A tryptophan, the first of an adjacent pair on a loop, marks the binding site on an SGNH/GDSL hydrolase family protein from Micromonosporaceae. Other aromatic side chains lie nearby, along with both acidic and basic residues. The starting design is a helical minibinder of 70 residues.

Target sequence: MTTFPCAGDDEARDFCDEVADEMVRAFGISRAEAVARVNRQWSEPATPGDDVPRVLIVGDSLIYHDEPTDWATGIYYGYQGRWWDPATERKPLPPPEQQPAVPVNPRILDA

Starting binder sequence: SRNYFLVNFLVRMRKRGEAPSDKILDEIASYFKEEKRSEVKQRFKEAFEKASSLDELFDSLEEVVEEFEQ

Predicted structure:
């Protein structure tokens, strides 16, 4: 289960699925693109060379204090600009250049 | 830039008429370097309490994120 490296348990994975599905529904992008956008925001490590996602959703998390629609909108447009101001024109962030390199679970069996 | 999602999270809370609990502030601070977390927590709390508009809140929180990410 490597679709969302930021999801540390099944509840987090289901929430990330909902966020991606909201992006598909609201913005008409592919599911693969929506997943890539979530992962660009949450799963890339804070420290280069680290294999720990910047955001790890497990157990209680502030991530659950917003609705999937809110996260989907923020991830799609980014966090710059004054979205509460009706004069603000928002443009979506550019799509990720390529799908995140999330390994197809190949089962690396070395201990 | 990577912590800017925390700014928008707090602006959304303010727009709903909510304030962050101490637990939420601790979790926000956990995204910053360990030696800076107490200071970051206090700066986020003060920015939230002092702001009188969404514009002011956004600007104040953005300043905190930029200062402590560098």
């Amino acid at each position: 289960m490597t679709t969302f490296p930021c999801a540390g348990d099944d509840e987090a994975r289901d929430f990330c699925d909902e966020v991606a599905d909201e992006m598909v529904r609201a913005f008409g992008i592919s599911r693969a693109e929506a997943v890539a956008r979530v992962n660009r925001q949450w799963s890339e490590p804070a420290t280069p060379g680290d294999d720990v996602p910047r955001v790890l959703i497990v157990g209680d998390s502030l991530i659950y204090h917003d609705e999937p629609t809110d996260w989907a909108t923020g991830i799609y447009y980014g966090y710059q600009g004054r979205w509460w101001d009706p004069a603000t024109e928002r443009k979506p962030l550019p799509p990720p250049e390529q799908q995140p390199a999330v390994p197809v679970n190949p089962r690396i069996l070395d201990a | 830039s990577r912590n800017y999602f925390l700014v928008n999270f707090l602006v959304r809370m303010r727009k709903r008429g909510e304030a962050p609990s101490d637990k939420i502030l601790d979790e926000i601070a956990s995204y910053f370097k360990e030696e800076k977390r107490s200071e970051v927590k206090q700066r986020f709390k003060e920015a939230f309490e002092k702001a009188s508009s969404l514009d002011e809140l956004f600007d104040s929180l953005e300043e905190v994120v930029e200062e402590f990410e560098q």

All structures and binding outcomes here are computational estimates, and none has been measured.

Helix 1 of the binder lies against target Trp71, Tyr79, Trp83 and Trp84 and reaches the charged Arg54 and Asp66. Helix 2 meets target Asp60, Ser61, Leu62 and His65, while helix 4 meets Arg82 and Trp84. Every change is made in the binder, and each variant is built on and compared with the reference, the best design up to that point.

## Variant 1: Phe5Ile and Ile24Leu

Phe5 in helix 1 rests against target Val55, Trp71 and Tyr79, and Ile24 in helix 2 touches target His65. Changed together, they give a variant that underperforms the starting design in silico. Ile5 reaches only Trp71, while Leu24 adds target Leu62. The smaller side chain at position 5 probably fills the hydrophobic patch less well, although the two effects cannot be separated.

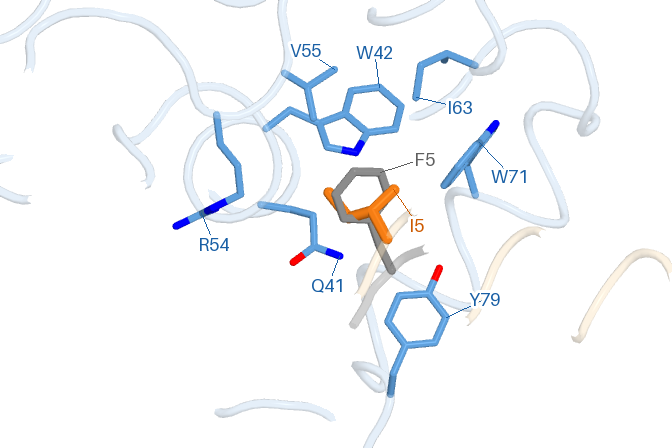
Phe5Ile near target Val55, Trp71 and Tyr79, with the old side chain in gray, the new one in orange and target residues in blue. Here and below, any dashes link polar atoms that lie close in one sampled model; the discussion ignores those that don't recur across predictions.

## Variant 2: Lys15Tyr and Leu61Gly

Lys15 in helix 1 lies across target Trp83 and Trp84, whereas Leu61 in helix 4 has no lasting contact with the target. This variant outperforms the reference in silico, and both changes are carried forward. Tyr15 packs against Trp83, Gly61 stays off the interface, and binder Phe58 gains target Gln80. Ring-to-ring packing may help, but neither change can be credited alone.

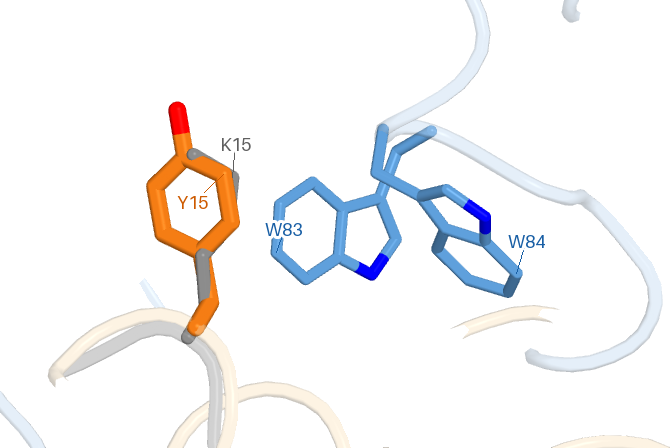
Lys15Tyr beside target Trp83 and Trp84.

## Variant 3: Arg12Ser and Glu27Asp

Arg12 in helix 1 forms a salt bridge with target Asp66 and packs against Asp70, Trp71 and Trp83. Glu27 in helix 2 touches target Ser61 and Leu62, hydrogen bonding to the latter's backbone. In silico, the variant underperforms. Ser12 only grazes Asp66 and Trp83, and Asp27 scarcely reaches Leu62, so both replacements appear too short to maintain the original interactions.

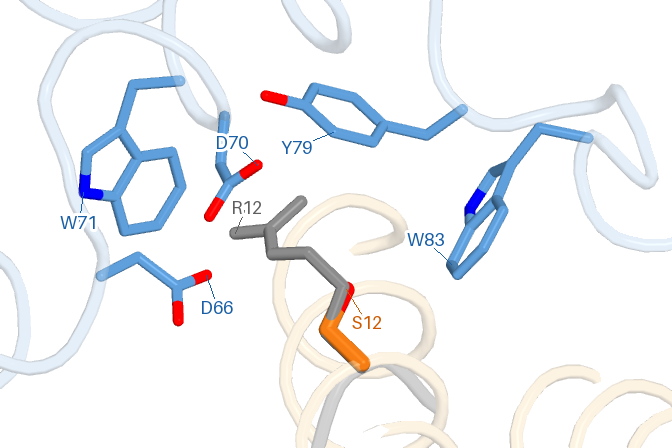
Arg12Ser among target Asp66, Asp70, Trp71 and Trp83.

## Variant 4: Arg12His and Leu54Val

The change at Arg12, the partner of target Asp66, is paired with one at binder Leu54, which touches target Trp84 from helix 4. The result underperforms by a wide margin in silico. His12 keeps the same neighbors but offers Asp66 a hydrogen bond in place of the salt bridge, and Val54 still meets Trp84. The binder also shifts, and its Phe5 leaves target Trp71 and Tyr79. Both the lost charge and the displacement may contribute.

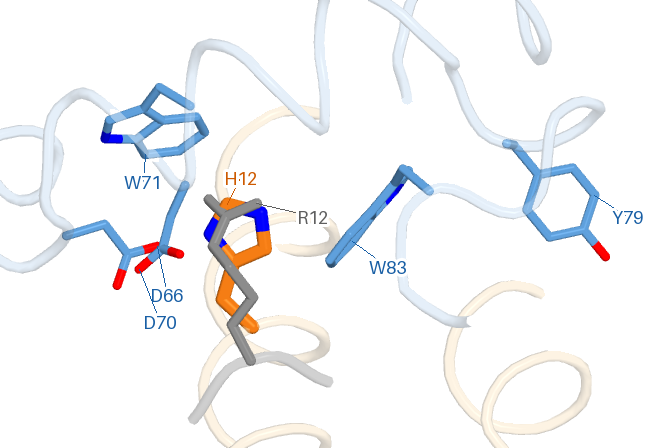
Arg12His among target Asp66, Asp70, Trp71 and Trp83.

## Variant 5: Leu54Val and Asp59Tyr

Both positions lie in helix 4, where Leu54 contacts target Trp84 and Asp59 forms a salt bridge with target Arg82. The variant falls far short of the reference in silico. Val54 retains its contact, but Tyr59 hardly meets Arg82, and binder Phe58 loses target Gln80 and Arg82. The broken charge pair is a plausible cause, though Leu54Val has now appeared in two heavily penalized variants and may share the responsibility.

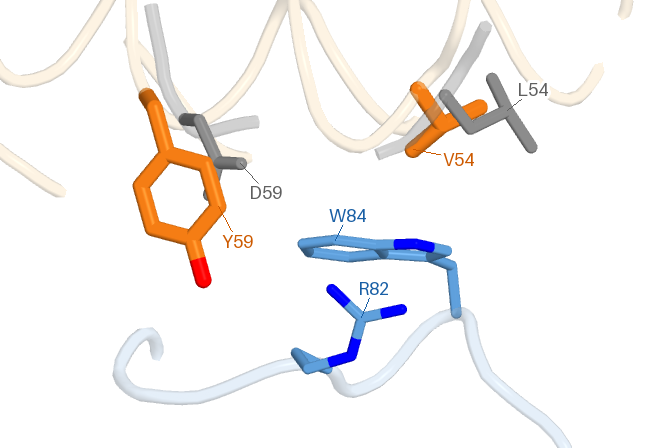
Leu54Val and Asp59Tyr beside target Arg82 and Trp84.

## Variant 6: Asn3Asp

Asn3, near the start of helix 1, makes only glancing contact with target Arg54 in the reference. The aspartate variant outperforms it in silico and becomes the new reference. Asp3 forms a salt bridge with Arg54. Because asparagine and aspartate are nearly the same size, the gain most likely comes from the added negative charge.

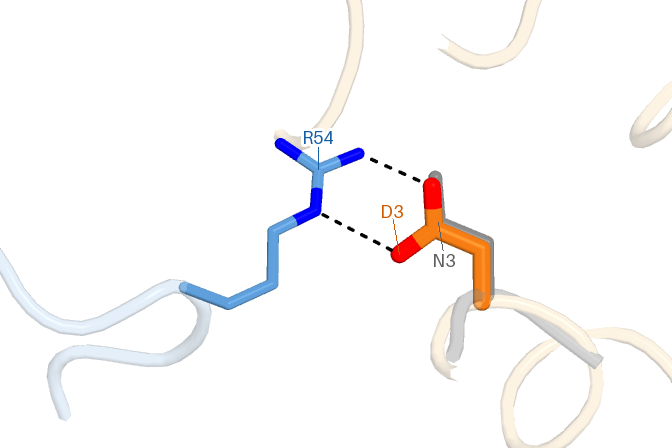
Asn3Asp next to target Arg54.

## Variant 7: Asp55Trp

Binder Asp55 in helix 4 forms a salt bridge with target Arg82 and a hydrogen bond with Trp84. With tryptophan here, the design underperforms in silico. Trp55 packs against both residues but makes neither polar interaction. The added surface apparently does not compensate for a carboxylate that can engage both the arginine and the indole NH.

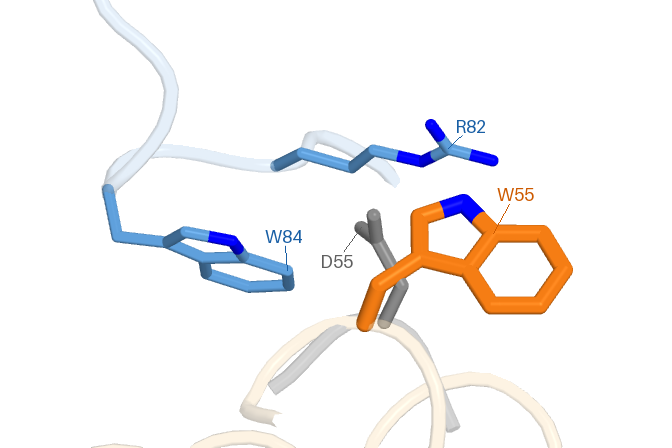
Asp55Trp beside target Arg82 and Trp84.

## Variant 8: Asn8His and Lys33Pro

Asn8 in helix 1 touches target Tyr79 and hydrogen bonds to Trp83, while Lys33 sits in a loop with no persistent target contact. Together the changes outperform the reference in silico, and both are kept. His8 preserves the asparagine's contacts and adds hydrogen bonds to the backbone of target Tyr79 and Gly81. Binder Glu18 also gains a hydrogen bond to target His65. The imidazole may fit the target loop better, but Pro33, though off the interface, could help by stiffening the binder.

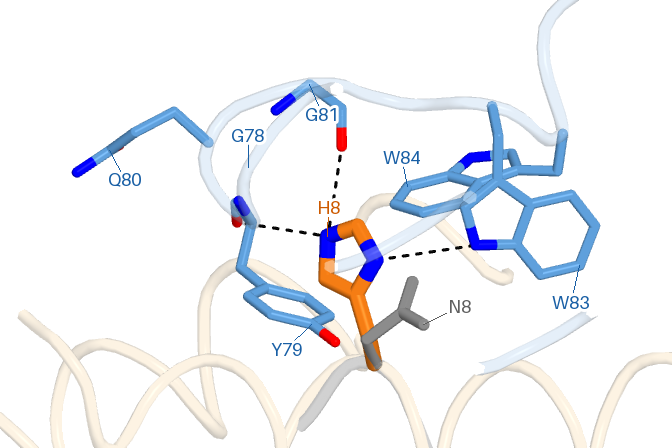
Asn8His beside target Tyr79, Gly81 and Trp83.

## Variant 9: Asp3Ile

Isoleucine replaces the aspartate that pairs with target Arg54. This variant underperforms in silico. Ile3 packs against the arginine without balancing its charge, which probably explains the decline. The hydrogen bonds from binder Glu18 to target His65 and from binder Tyr31 to target Arg54 also disappear.

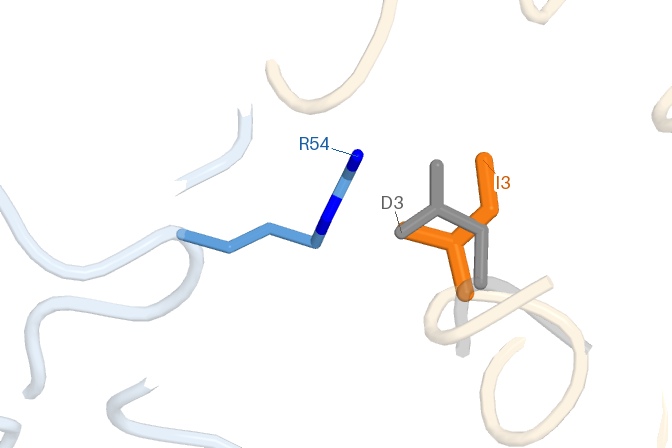
Asp3Ile next to target Arg54.

## Variant 10: Arg16Tyr

Arg16 in helix 1 joins Arg12 in forming a salt bridge with target Asp66. The tyrosine variant underperforms the reference in silico. Tyr16 makes no sustained contact with the target, suggesting that this position depends on a long, positively charged side chain to reach the acid.

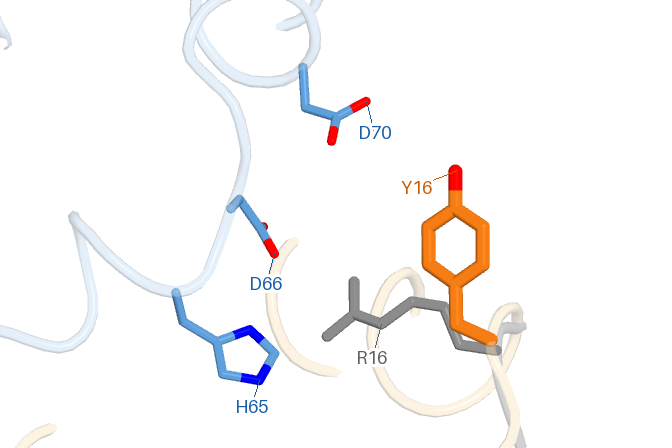
Arg16Tyr near target His65, Asp66 and Asp70.

## Variant 11: Glu62Lys

Binder Glu62 in helix 4 only brushes target Gln80. Reversing its charge yields a variant that outperforms in silico, and the change is carried forward. Lys62 lies close to target Arg82, and binder Arg2 now sits near target Arg54. Both pairings bring positive charges together, so the contacts do not explain the improvement.

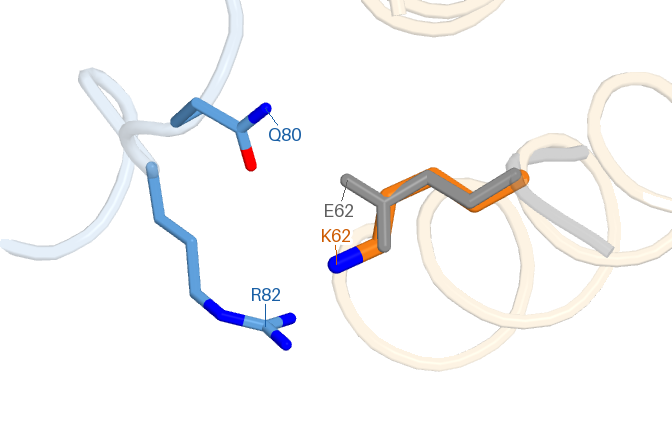
Glu62Lys near target Gln80 and Arg82.

## Variant 12: Asp3Leu

Leucine takes the place of Asp3, the salt bridge partner of target Arg54. In silico, the variant underperforms severely. Leu3 merely packs against the arginine, binder Arg2 gains contacts with target Arg40 and Gln41, and binder Met13 and Glu18 lose target His65. As with isoleucine, the missing charge is the likely cost, though it does not account for the larger penalty here.

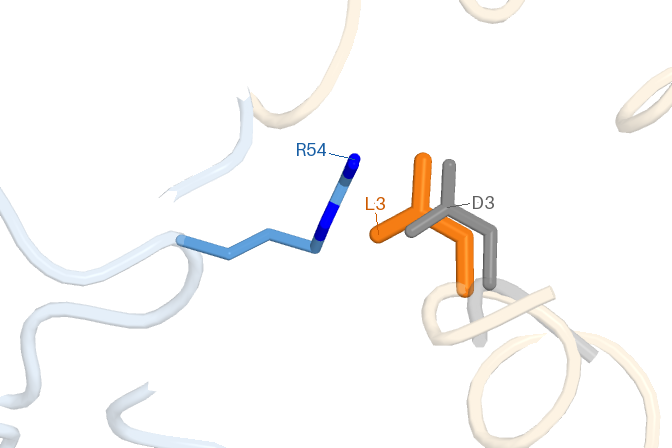
Asp3Leu next to target Arg54.

## Variant 13: Asp3Asn and Phe5Met

Asp3 pairs with target Arg54, and Phe5 contacts target Val55, Trp71 and Tyr79. The combined variant underperforms in silico. Asn3 makes a neutral hydrogen bond to Arg54, while Met5 keeps Tyr79 but trades Val55 and Trp71 for target Trp42. Variant 6 already favors aspartate over asparagine, so the decline cannot be assigned to methionine with any confidence.

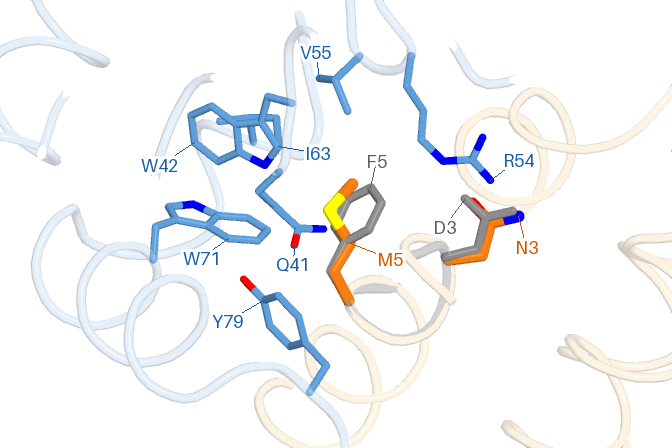
Phe5Met and Asp3Asn near target Trp42, Arg54, Val55, Trp71 and Tyr79.

## Variant 14: Val11Leu

Val11 in helix 1 sits against target Trp84. Although the change is conservative, the variant underperforms in silico. Leu11 still touches Trp84, but binder His8 exchanges its hydrogen bond to the target Gly81 backbone for one to Trp83, and binder Met13 and Glu18 lose target His65. The larger side chain may nudge helix 1 out of its preferred position.

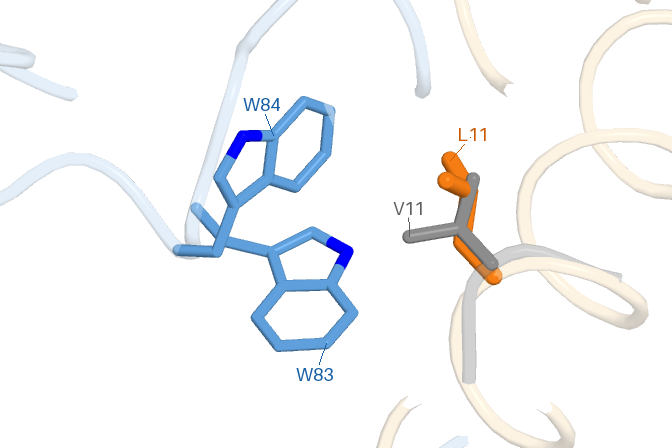
Val11Leu beside target Trp83 and Trp84.

## Variant 15: Arg12Met and Leu54Met

Arg12 forms its salt bridge with target Asp66 and also touches Asp70 and Trp83, while binder Leu54 meets target Trp84. The double methionine variant underperforms markedly in silico. Both new residues keep the packing partners of the old, but the salt bridge is gone and binder His8 loses its hydrogen bonds to the backbone of target Tyr79 and Gly81. Length without charge seems insufficient at position 12, although the effect of Met54 is not isolated.

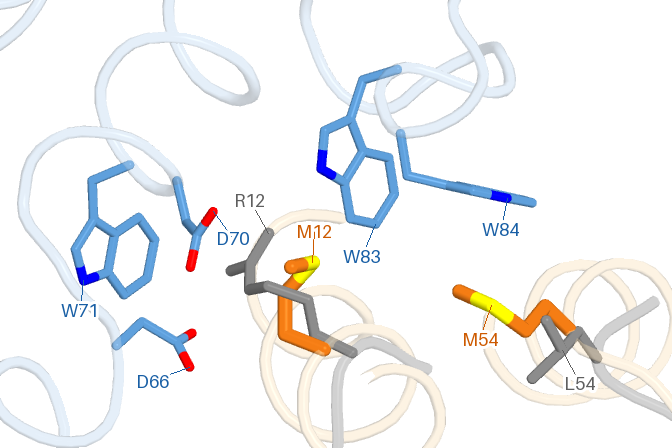
Arg12Met and Leu54Met near target Asp66, Asp70, Trp83 and Trp84.

## Variant 16: Phe5Arg

Arginine alone replaces Phe5, which rests on target Val55, Trp71 and Tyr79. The variant underperforms the reference by a large margin in silico. Arg5 retains the aromatic partners but loses Val55 and brings a positive charge close to target Arg54. A charged group in a largely hydrophobic patch, with a like charge beside it, is probably costly.

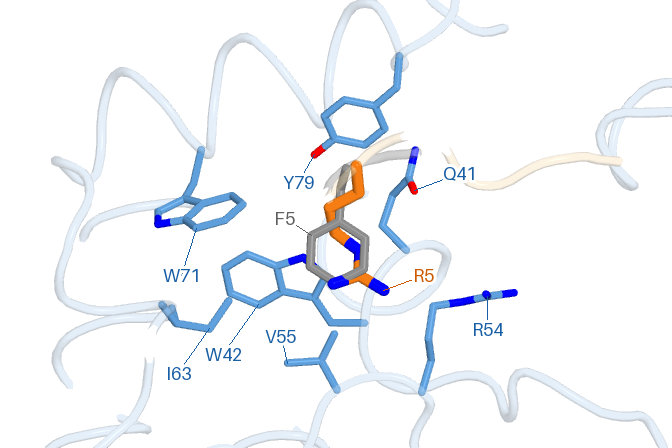
Phe5Arg among target Arg54, Val55, Trp71 and Tyr79.

## Variant 17: Arg2Met and Val11Tyr

Arg2 in helix 1 lies against target Arg54 and makes backbone-mediated hydrogen bonds with target Gln41 and Pro45, while Val11 touches target Trp84. Changing both produces a design that greatly underperforms in silico. Met2 keeps only the packing against Arg54. Tyr11 spans Trp83 and Trp84, but binder Tyr15 loses Trp83 and Phe9 loses target Asp66. The lost hydrogen bonds, crowding at position 11, or both may be responsible.

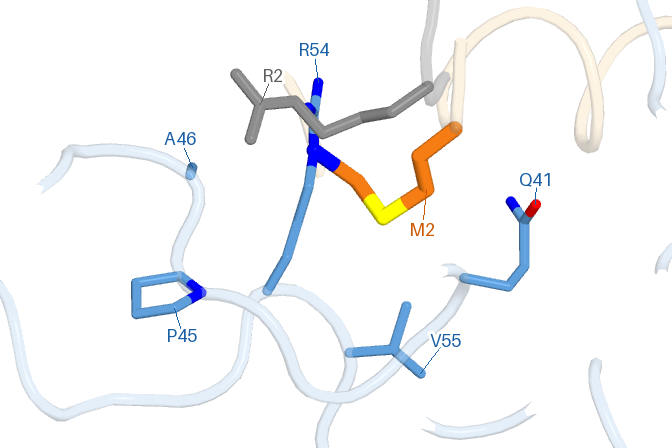
Arg2Met near target Gln41, Pro45 and Arg54.

## Variant 18: Tyr31Leu

Tyr31 in helix 2 packs against target Arg54 and Val55, and its backbone hydrogen bonds to Arg54. The leucine variant performs about level with the reference in silico and is not carried forward. Leu31 keeps the backbone hydrogen bond but loses the packing. The ring may contribute little, or new contacts made by binder Arg2 and His8 may offset its loss.

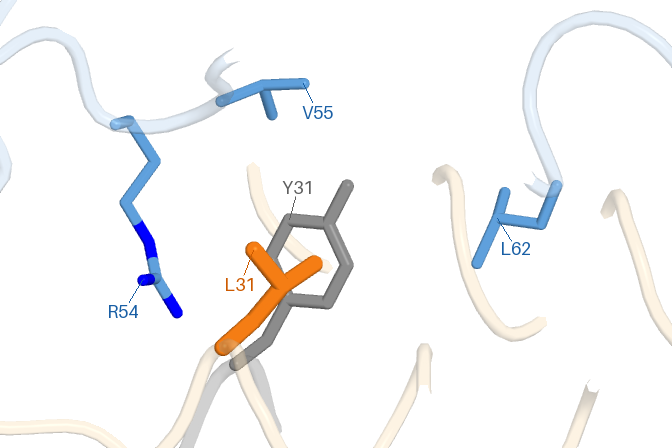
Tyr31Leu near target Arg54, Val55 and Leu62.

## Variant 19: Arg12Gln

Here the only change is at Arg12, which pairs with target Asp66 and packs against Asp70 and Trp83. The variant underperforms substantially in silico. Gln12 touches Trp83 but neither aspartate. This isolates the importance of the arginine and, consistent with the serine, histidine and methionine variants, points to a need for both reach and positive charge.

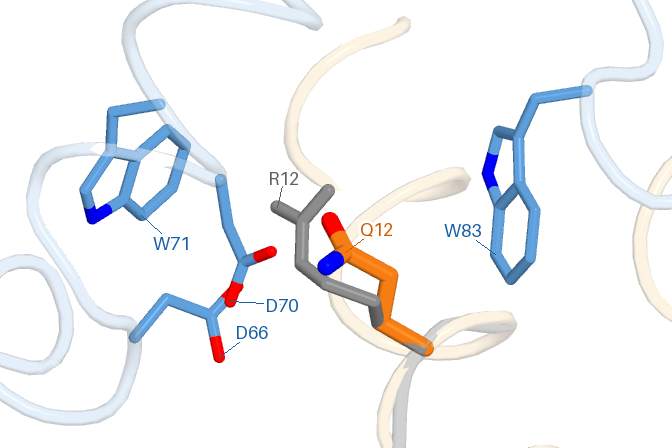
Arg12Gln among target Asp66, Asp70 and Trp83.

## Final design

The best design is variant 11, which carries Asn3Asp, Asn8His, Lys15Tyr, Lys33Pro, Leu61Gly and Glu62Lys. It far outperforms the starting design in silico, and its interface is predicted with confidence.

Final binder sequence: SRDYFLVHFLVRMRYRGEAPSDKILDEIASYFPEEKRSEVKQRFKEAFEKASSLDELFDSGKEVVEEFEQ

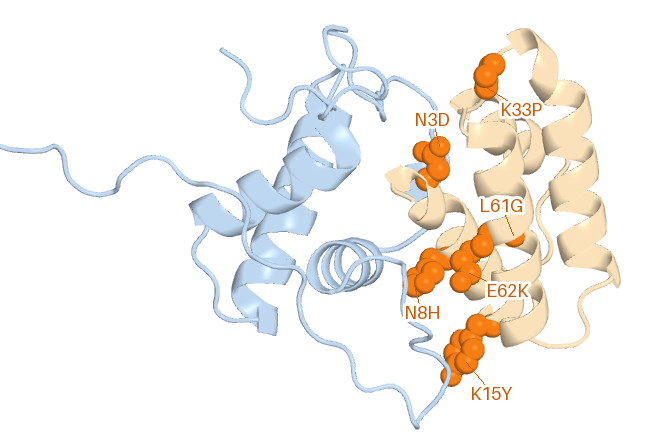
The final complex, with the target in pale blue, the binder in pale orange and the side chains that differ from the start as orange spheres.

## What the target wants from a binder

The predictions favor an interface carried by helix 1, with opposite charges facing the target's charged residues. These are arginines at binder positions 12 and 16 for target Asp66, and an aspartate at position 3 for target Arg54. On helix 4, an aspartate at position 55 is favored for target Arg82 and Trp84, and probably another at 59 for Arg82.

Against the target's aromatic surface, the predictions prefer phenylalanine at binder position 5 and a compact valine at 11. His8 for the target loop backbone, Tyr15 for target Trp83, and the retained Arg2, Glu27 and Leu54 are supported only by paired changes. Binder position 31 tolerates leucine, and the benefit of Lys62 remains unexplained.

The predictions argue against trading salt bridges for hydrophobic or neutral side chains, putting a positive charge at position 5, and enlarging position 11. Predicted binding often declines even when a replacement touches the same target residues, so the chemistry of a contact appears to matter more than its mere presence.